User: The target is a MoaD/ThiS family protein from Cyanophyceae.

Target sequence: MAVKVLVPTPLQQFTKNKATVECSASNVGDLIESLEASFPGIKARLCDEEGAPRRFLNFYVNSEDIRFLDGTKTPLKDGDEVSIVPAVAGG

Starting minibinder: SAMRRAIRRQIRRLARDFRRAVERGDKKAMVRYAEAIGFLFAQLGELSNDEADRLYKLVKEKGSERRYKRKFRRLARAVERGDVDEIRRILQ

Folding the sequences together gives this model.
């Protein structure tokens, strides 16, 4: 089994218009690398030049924001769901 | 929806941040804000991915050029108003 990734609309241009893709990864950082291997160009949209996730994106693992977990080191298992969505401030 | 309203509020905040970056000549900040703005308009379906990319490239390529400062002020105002037609005119 694999990790299910929900891709925000503007990035679906890299995933052949798929809103959901599957990747193998042991953590969020590895997931980003796996996505780049499968969909060249997507990492530049997910991360800045230093390799940190873009500030205007949130990553969720099973509905929990990775900033409240281990960031890109957050572990992933088969069957986990990772959502990549726009970061918007409340109110 | 609540999500679309939140995105529009964020775009307005980013427009103001972009304008301030233009005034201080901070190209790195201008590029960061332009990328986020284009992404959010694309999320709303109001700009195409190609249009968002043109916005990013304009700012990345011309952001340090003083002769573009007036154009970038126009862009900031159009973004803040959500005036997609004016944004498109600026990108031409």
């Amino acid at each position: 089994m694999a990790v299910k990734v929900l891709v925000p609309t503007p990035l679906q241009q890299f995933t052949k218009n798929k809103a959901t893709v599957e990747c193998s990864a042991s953590n969020v950082g590895d997931l980003i690398e796996s996505l780049e291997a499968s969909f060249p160009g997507i990492k530049a949209r997910l991360c800045d030049e230093e390799g940190a996730p873009r500030r205007f994106l949130n990553f969720y693992v099973n509905s929990e924001d990775i900033r409240f977990l281990d960031g890109t080191k957050t572990p992933l298992k088969d069957g986990d769901e990772v959502s990549i969505v726009p970061a918007v401030a409340g109110g | 929806s609540a999500m679309r309203r939140a995105i529009r509020r964020q775009i307005r905040r980013l427009a103001r941040d972009f304008r301030r970056a233009v005034e201080r000549g901070d190209k790195k900040a201008m590029v960061r804000y332009a990328e986020a703005i284009g992404f959010l308009f694309a999320q709303l379906g109001e700009l195409s991915n190609d249009e968002a990319d043109r916005l990013y490239k304009l700012v990345k390529e011309k952001g340090s050029e003083r002769r573009y400062k007036r154009k970038f002020r126009r862009l900031a105002r159009a973004v803040e108003r959500g005036d997609v037609d004016e944004i498109r005119r600026i990108l031409q």

Expert: Every structure and outcome here is a computed prediction, with no binding measurements behind it.

User: The first round puts N49F into the starting binder. What happens?

Expert: N49, on binder helix 3, rests against the target's Q13. The mutation brings a predicted loss. The variant cannot be placed reliably on the target, so its contacts are unknown, but a rigid aromatic ring may be too bulky here.

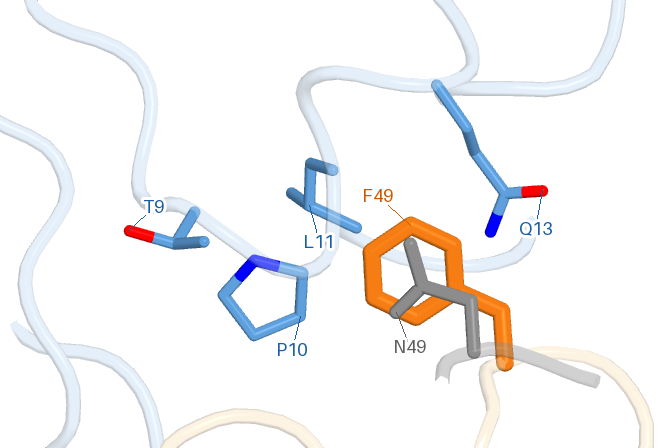
N49F with target T9, P10, L11 and Q13, showing the old side chain in gray, the new in orange and target residues in blue. Throughout, dashed lines are the polar contacts of just the one model drawn; the text follows the consensus of the predictions, so the two can differ.

User: What about A42V?

Expert: A42, on helix 2, lies against target P10. Computed binding stays about level. Valine keeps that contact, and binder L40 settles against target P86, but the extra packing seems to add little. The starting design remains the template, the best design so far, on which each round builds.

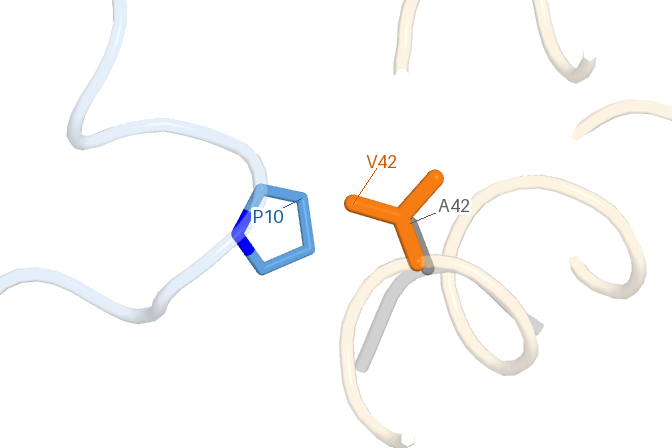
A42V beside target P10.

User: How do Q10Y and L40F fare together?

Expert: Q10, on helix 1, grazes target A87, V88 and A89, while L40, on helix 2, just reaches target P86. Predicted affinity falls. No dependable binding mode emerges. Either ring might crowd the target, and this round cannot separate their effects.

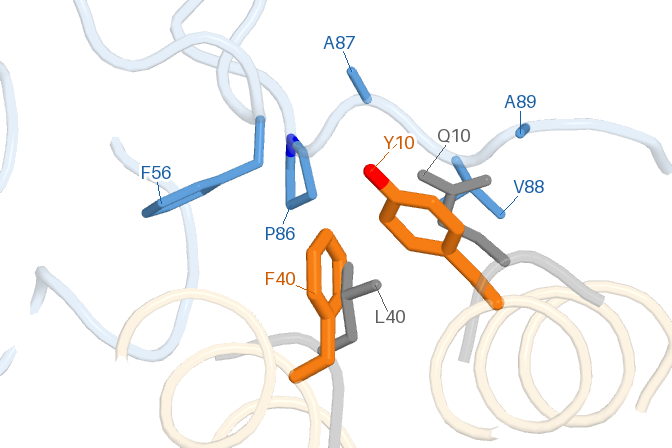
Q10Y and L40F with target F56, P86, A87, V88 and A89.

User: And Q43K?

Expert: Q43, on helix 2, sits against the target's P10 and P86. With lysine, computed binding goes down, and the binder's position becomes uncertain. A long, charged side chain probably suits these nonpolar proline rings poorly, since they offer nothing to balance its charge.

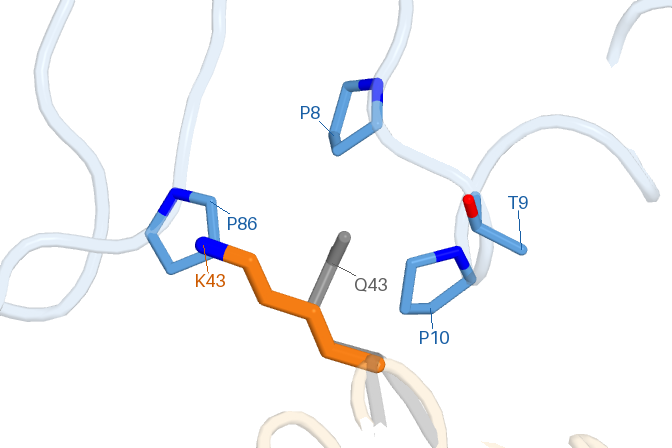
Q43K laid onto the template's pose, with target P8, T9, P10 and P86.

User: What does R13N do?

Expert: R13, on helix 1, only brushes target A89. The result is a predicted loss, with no clear arrangement of the two chains. So faint a contact doesn't explain it, though asparagine favors helices less than arginine does and might unsettle this one.

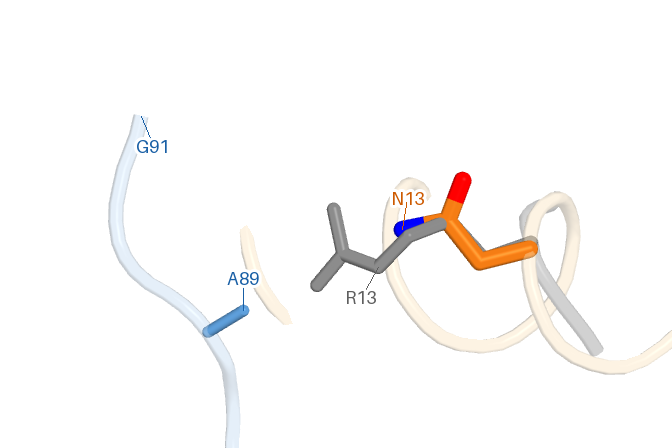
R13N near target A89 and G91.

User: Next is F39M. How does it compare?

Expert: F39, on helix 2, nestles among target P8, P10, L11, F56, L57 and P86. The modelled interface deteriorates, and the variant has no trustworthy placement. Methionine is also hydrophobic, but its flexible chain probably fills this patch less well than a flat ring.

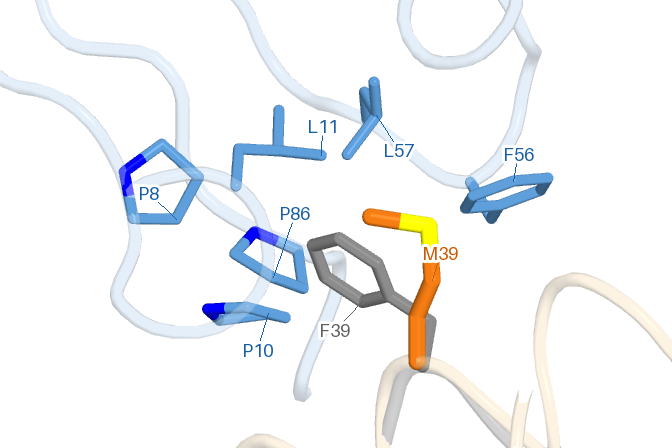
F39M among target P8, P10, L11, F56, L57 and P86.

User: What if E35D is combined with D53G?

Expert: E35, on helix 2, forms a salt bridge with target R54 and touches target F56. D53, on helix 3, pairs with target R45. Predicted affinity falls, leaving the geometry unresolved. The shorter aspartate may struggle to reach R54, while glycine removes a charge and can loosen a helix. Either or both could be responsible.

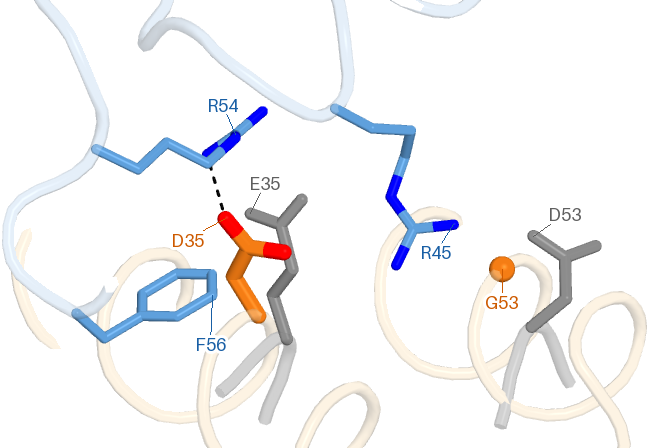
E35D and D53G with target R45, R54 and F56.

User: What comes of N49L?

Expert: The template still has N49 against target Q13. This mutation gives a predicted gain and is carried forward. L49 contacts target F14 and R45, and binder Q10 now leans on target V88. Leucine plausibly suits the ring of F14 and the hydrocarbon stretch of R45, supplying a nonpolar surface without phenylalanine's bulk.

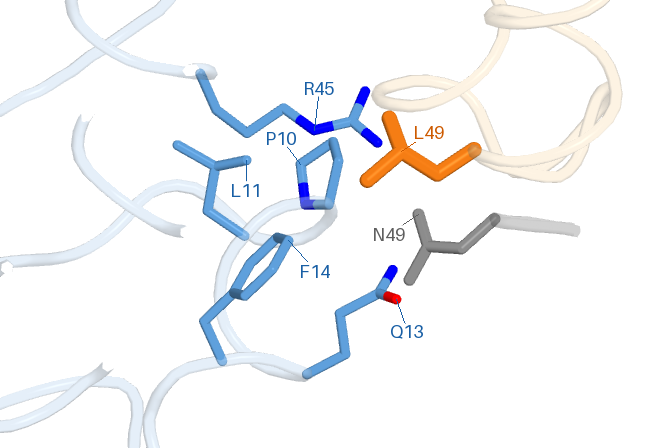
N49L with target P10, L11, Q13, F14 and R45.

User: On that template, what does F39T do?

Expert: Here F39 is surrounded by target P8, P10, L11, F56 and L57. Computed binding goes down sharply, and no reliable complex emerges. Threonine is small and partly polar, so it would probably leave much of that hydrophobic patch uncovered.

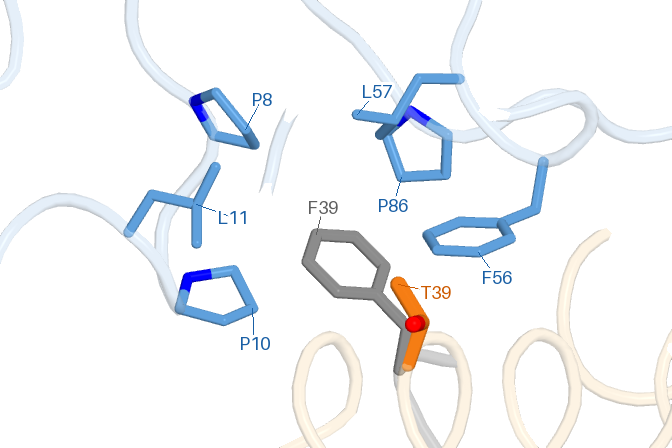
F39T laid onto the template's pose, with target P8, P10, L11, F56, L57 and P86.

User: And F39Y?

Expert: This adds a hydroxyl to the ring lying in that same patch. The predicted loss is large. The new contacts cannot be read with confidence, but the site may lack either room or a hydrogen-bond partner for the hydroxyl. Being aromatic is apparently not enough.

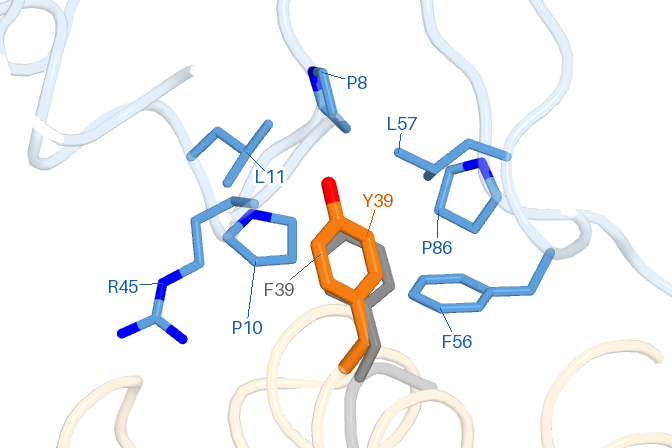
F39Y with target P8, P10, L11, R45, F56, L57 and P86.

User: How about L49Q?

Expert: L49 lies against target F14 and R45. Predicted affinity falls steeply, and the binder has no well-defined position. Glutamine is fairly close to leucine in size but ends in a polar amide, which supports the idea that leucine's nonpolar character matters here.

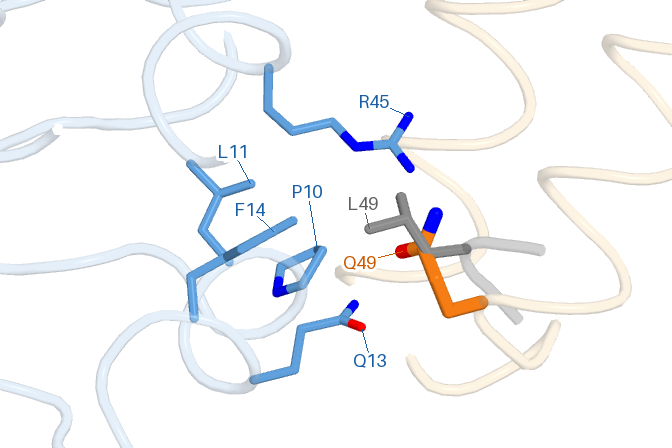
L49Q with target P10, L11, Q13, F14 and R45.

User: What happens with A6E?

Expert: A6, on helix 1, sets its methyl group against target V88. The modelled interface deteriorates badly, with no dependable fit to inspect. Glutamate likely brings too much bulk, along with a charge, into a close nonpolar contact.

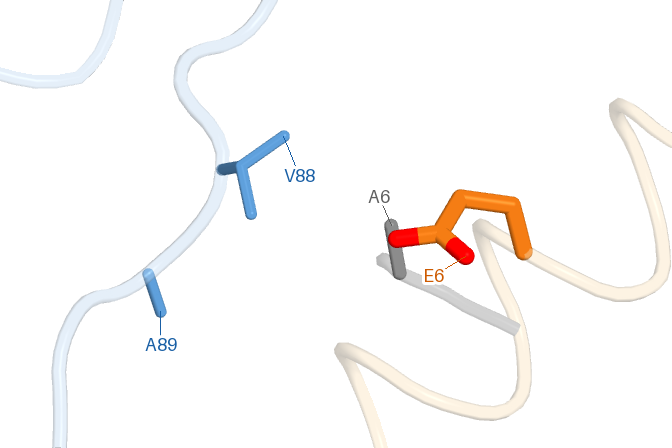
A6E beside target V88 and A89.

User: What does D53N do?

Expert: D53 makes the salt bridge to target R45. Computed binding goes down. N53 hardly reaches R45, and a salt bridge in this template between binder K60 and target E49 also disappears. Since asparagine has nearly the shape of aspartate, the missing negative charge is the likely cause.

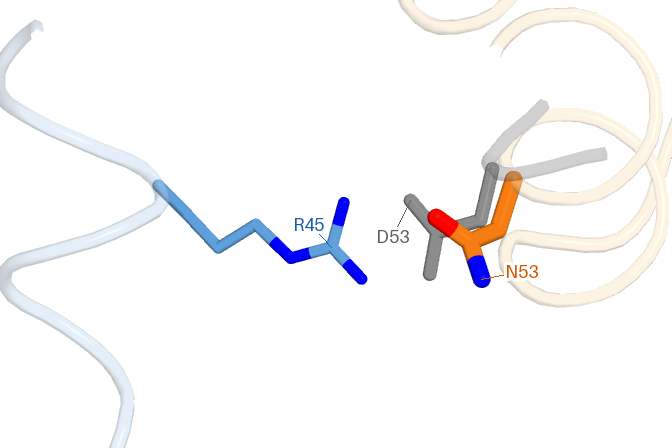
D53N beside target R45.

User: How does Q43S fare?

Expert: Q43 contacts target P10 and P86. Predicted affinity rises, so S43 joins L49 in the template. Serine keeps only the P10 contact, and the bridge from binder K60 to target E49 is lost, so the contacts don't explain the gain. Perhaps a small side chain fits beside the prolines more easily than glutamine or lysine. The K60 bridge, at least, appears dispensable.

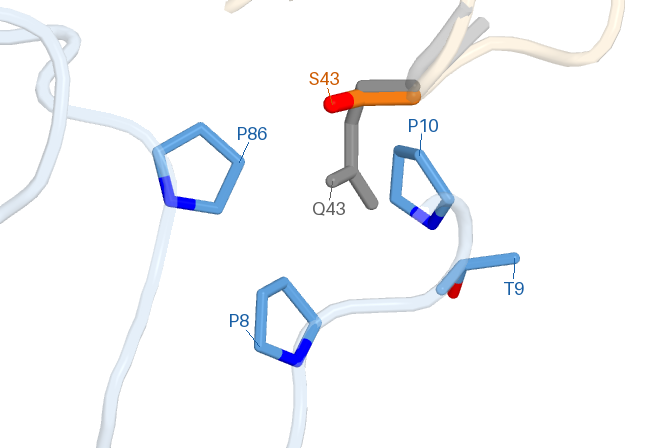
Q43S with target P8, T9, P10 and P86.

User: What about I7V?

Expert: I7, on helix 1, makes only glancing contact with target V88. A large predicted loss follows, and the variant cannot be positioned reliably. That light touch doesn't account for so much. Isoleucine's extra carbon might help hold helix 1 in place within the binder.

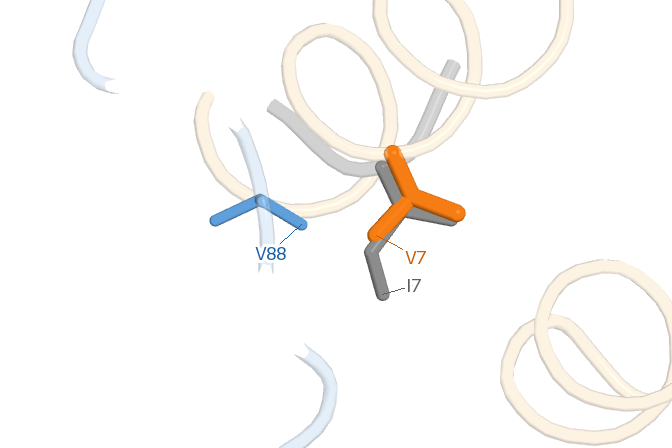
I7V near target V88.

User: What do L40Y and L91A do together?

Expert: L40 skims target P86, A87 and V88, while L91, on helix 5, has no consistent contact with the target. The modelled interface improves, and both mutations enter the template. Y40 lies against target F56, P86 and A87 and hydrogen-bonds to the backbone of A87, while binder R32 stops packing against target R55. Tyrosine's pairing of a ring with a hydroxyl makes it the likelier contributor, but neither mutation is tested alone. The earlier L40F came with Q10Y, so it cannot establish the hydroxyl's value either.

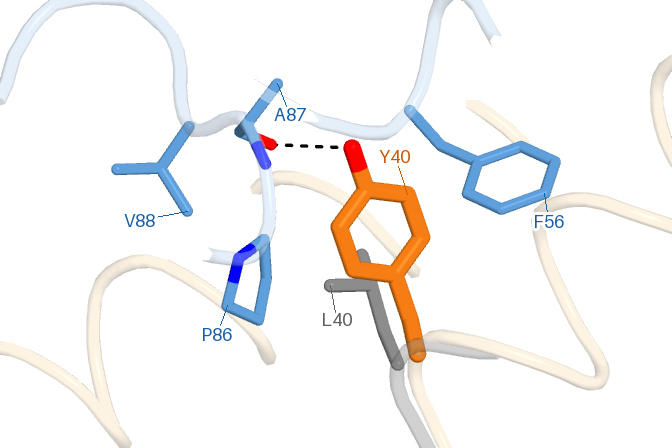
L40Y with target F56, P86, A87 and V88.

User: And F39K?

Expert: In this template F39 meets target P8, P10, L11, F56, L57 and P86. Computed binding goes far down, with no credible placement for the variant. Lysine removes the ring and would put a charge among nonpolar side chains, where shedding its surrounding water is probably costly.

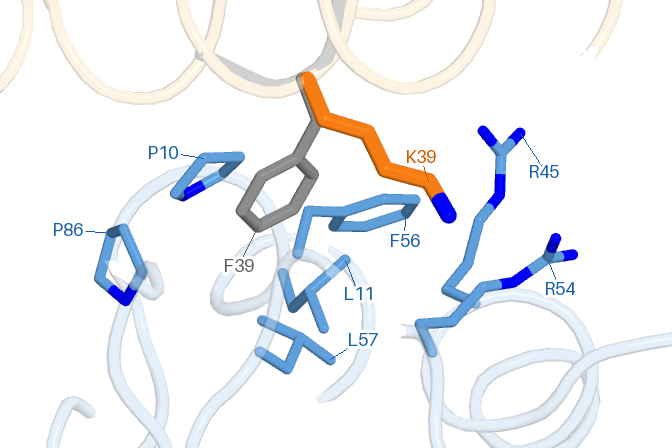
F39K laid onto the template's pose, with target P10, L11, R45, R54, F56, L57 and P86.

User: What is the effect of A6V?

Expert: A6 still rests on target V88. Predicted affinity falls a long way. V6 touches V88 too, so the contacts alone give no explanation. Taken with A6E, the result suggests there is little room here, and valine's weaker preference for helices may add to the cost.

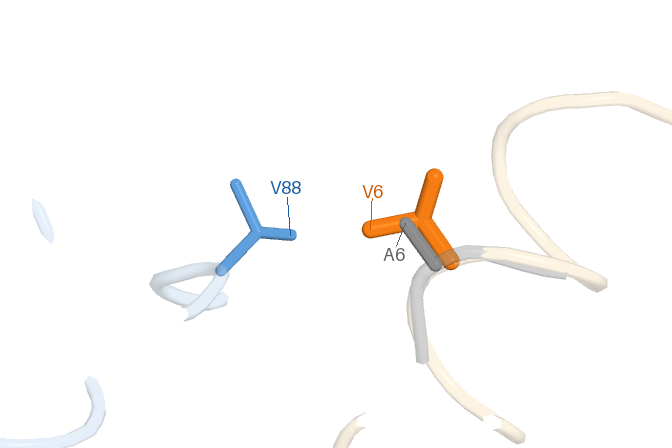
A6V beside target V88.

User: How does R9K turn out?

Expert: R9, on helix 1, lightly touches target G91. Computed binding is essentially unchanged, and the template keeps arginine. K9 makes no lasting contact with the target, which suggests that the original touch contributes little.

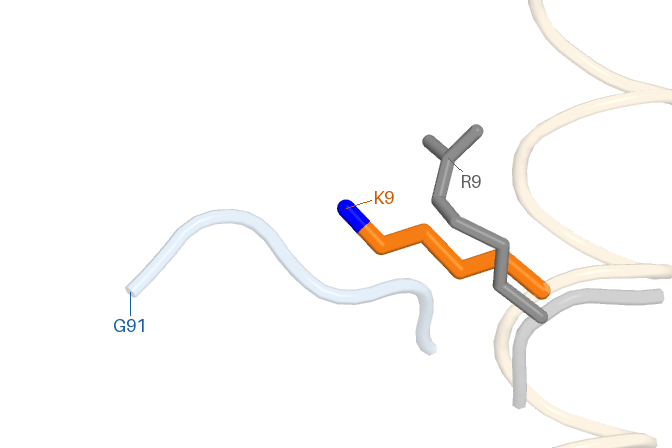
R9K near target G91.

User: Which design comes out best overall?

Expert: It is the template carrying L40Y, Q43S, N49L and L91A, a large predicted gain over the start, with a confidently modelled interface.

Final sequence: SAMRRAIRRQIRRLARDFRRAVERGDKKAMVRYAEAIGFYFASLGELSLDEADRLYKLVKEKGSERRYKRKFRRLARAVERGDVDEIRRIAQ

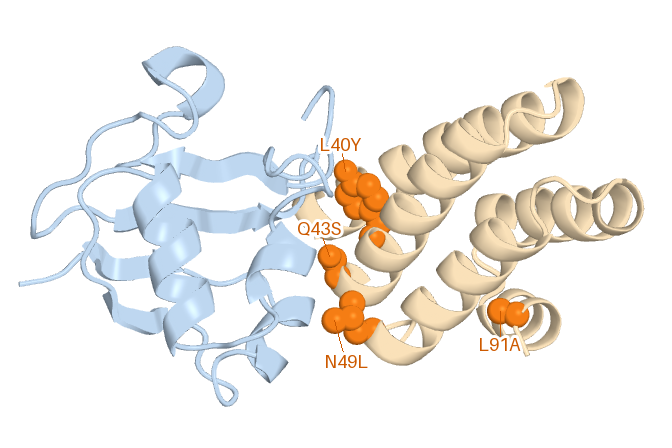
The whole final complex, with the target in pale blue, the binder in pale orange and side chains that differ from the start as orange spheres.

User: What does this target want from a binder?

Expert: The predictions favor a closely fitted hydrophobic center. Phenylalanine at binder position 39 covers target P8, P10, L11, F56, L57 and P86, and methionine, threonine, tyrosine and lysine all lower predicted affinity there. Beside it, the best design has Y40 against target F56 and P86, with a hydrogen bond to the A87 backbone, though its benefit is not separated from L91A. At binder position 49, a medium-sized nonpolar leucine is favored against target Q13, F14 and R45, ahead of either amide or phenylalanine.

Around that center, the predictions favor keeping acidic side chains opposite the target's arginines: binder D53 with R45 and, on less direct evidence, binder E35 with R54. Small residues suit the close approaches, with alanine at binder position 6 against target V88 and serine at 43 against target P10. Binder A36 also rests on target F56, though no round tests it, and position 42 accepts alanine or valine.

The changes to avoid, by these predictions, are added bulk at position 6, new charges facing the nonpolar surfaces, and loss of the charge at 53. They also favor keeping binder I7 and R13, where the substitutions tried lower computed binding even though both residues scarcely reach the target.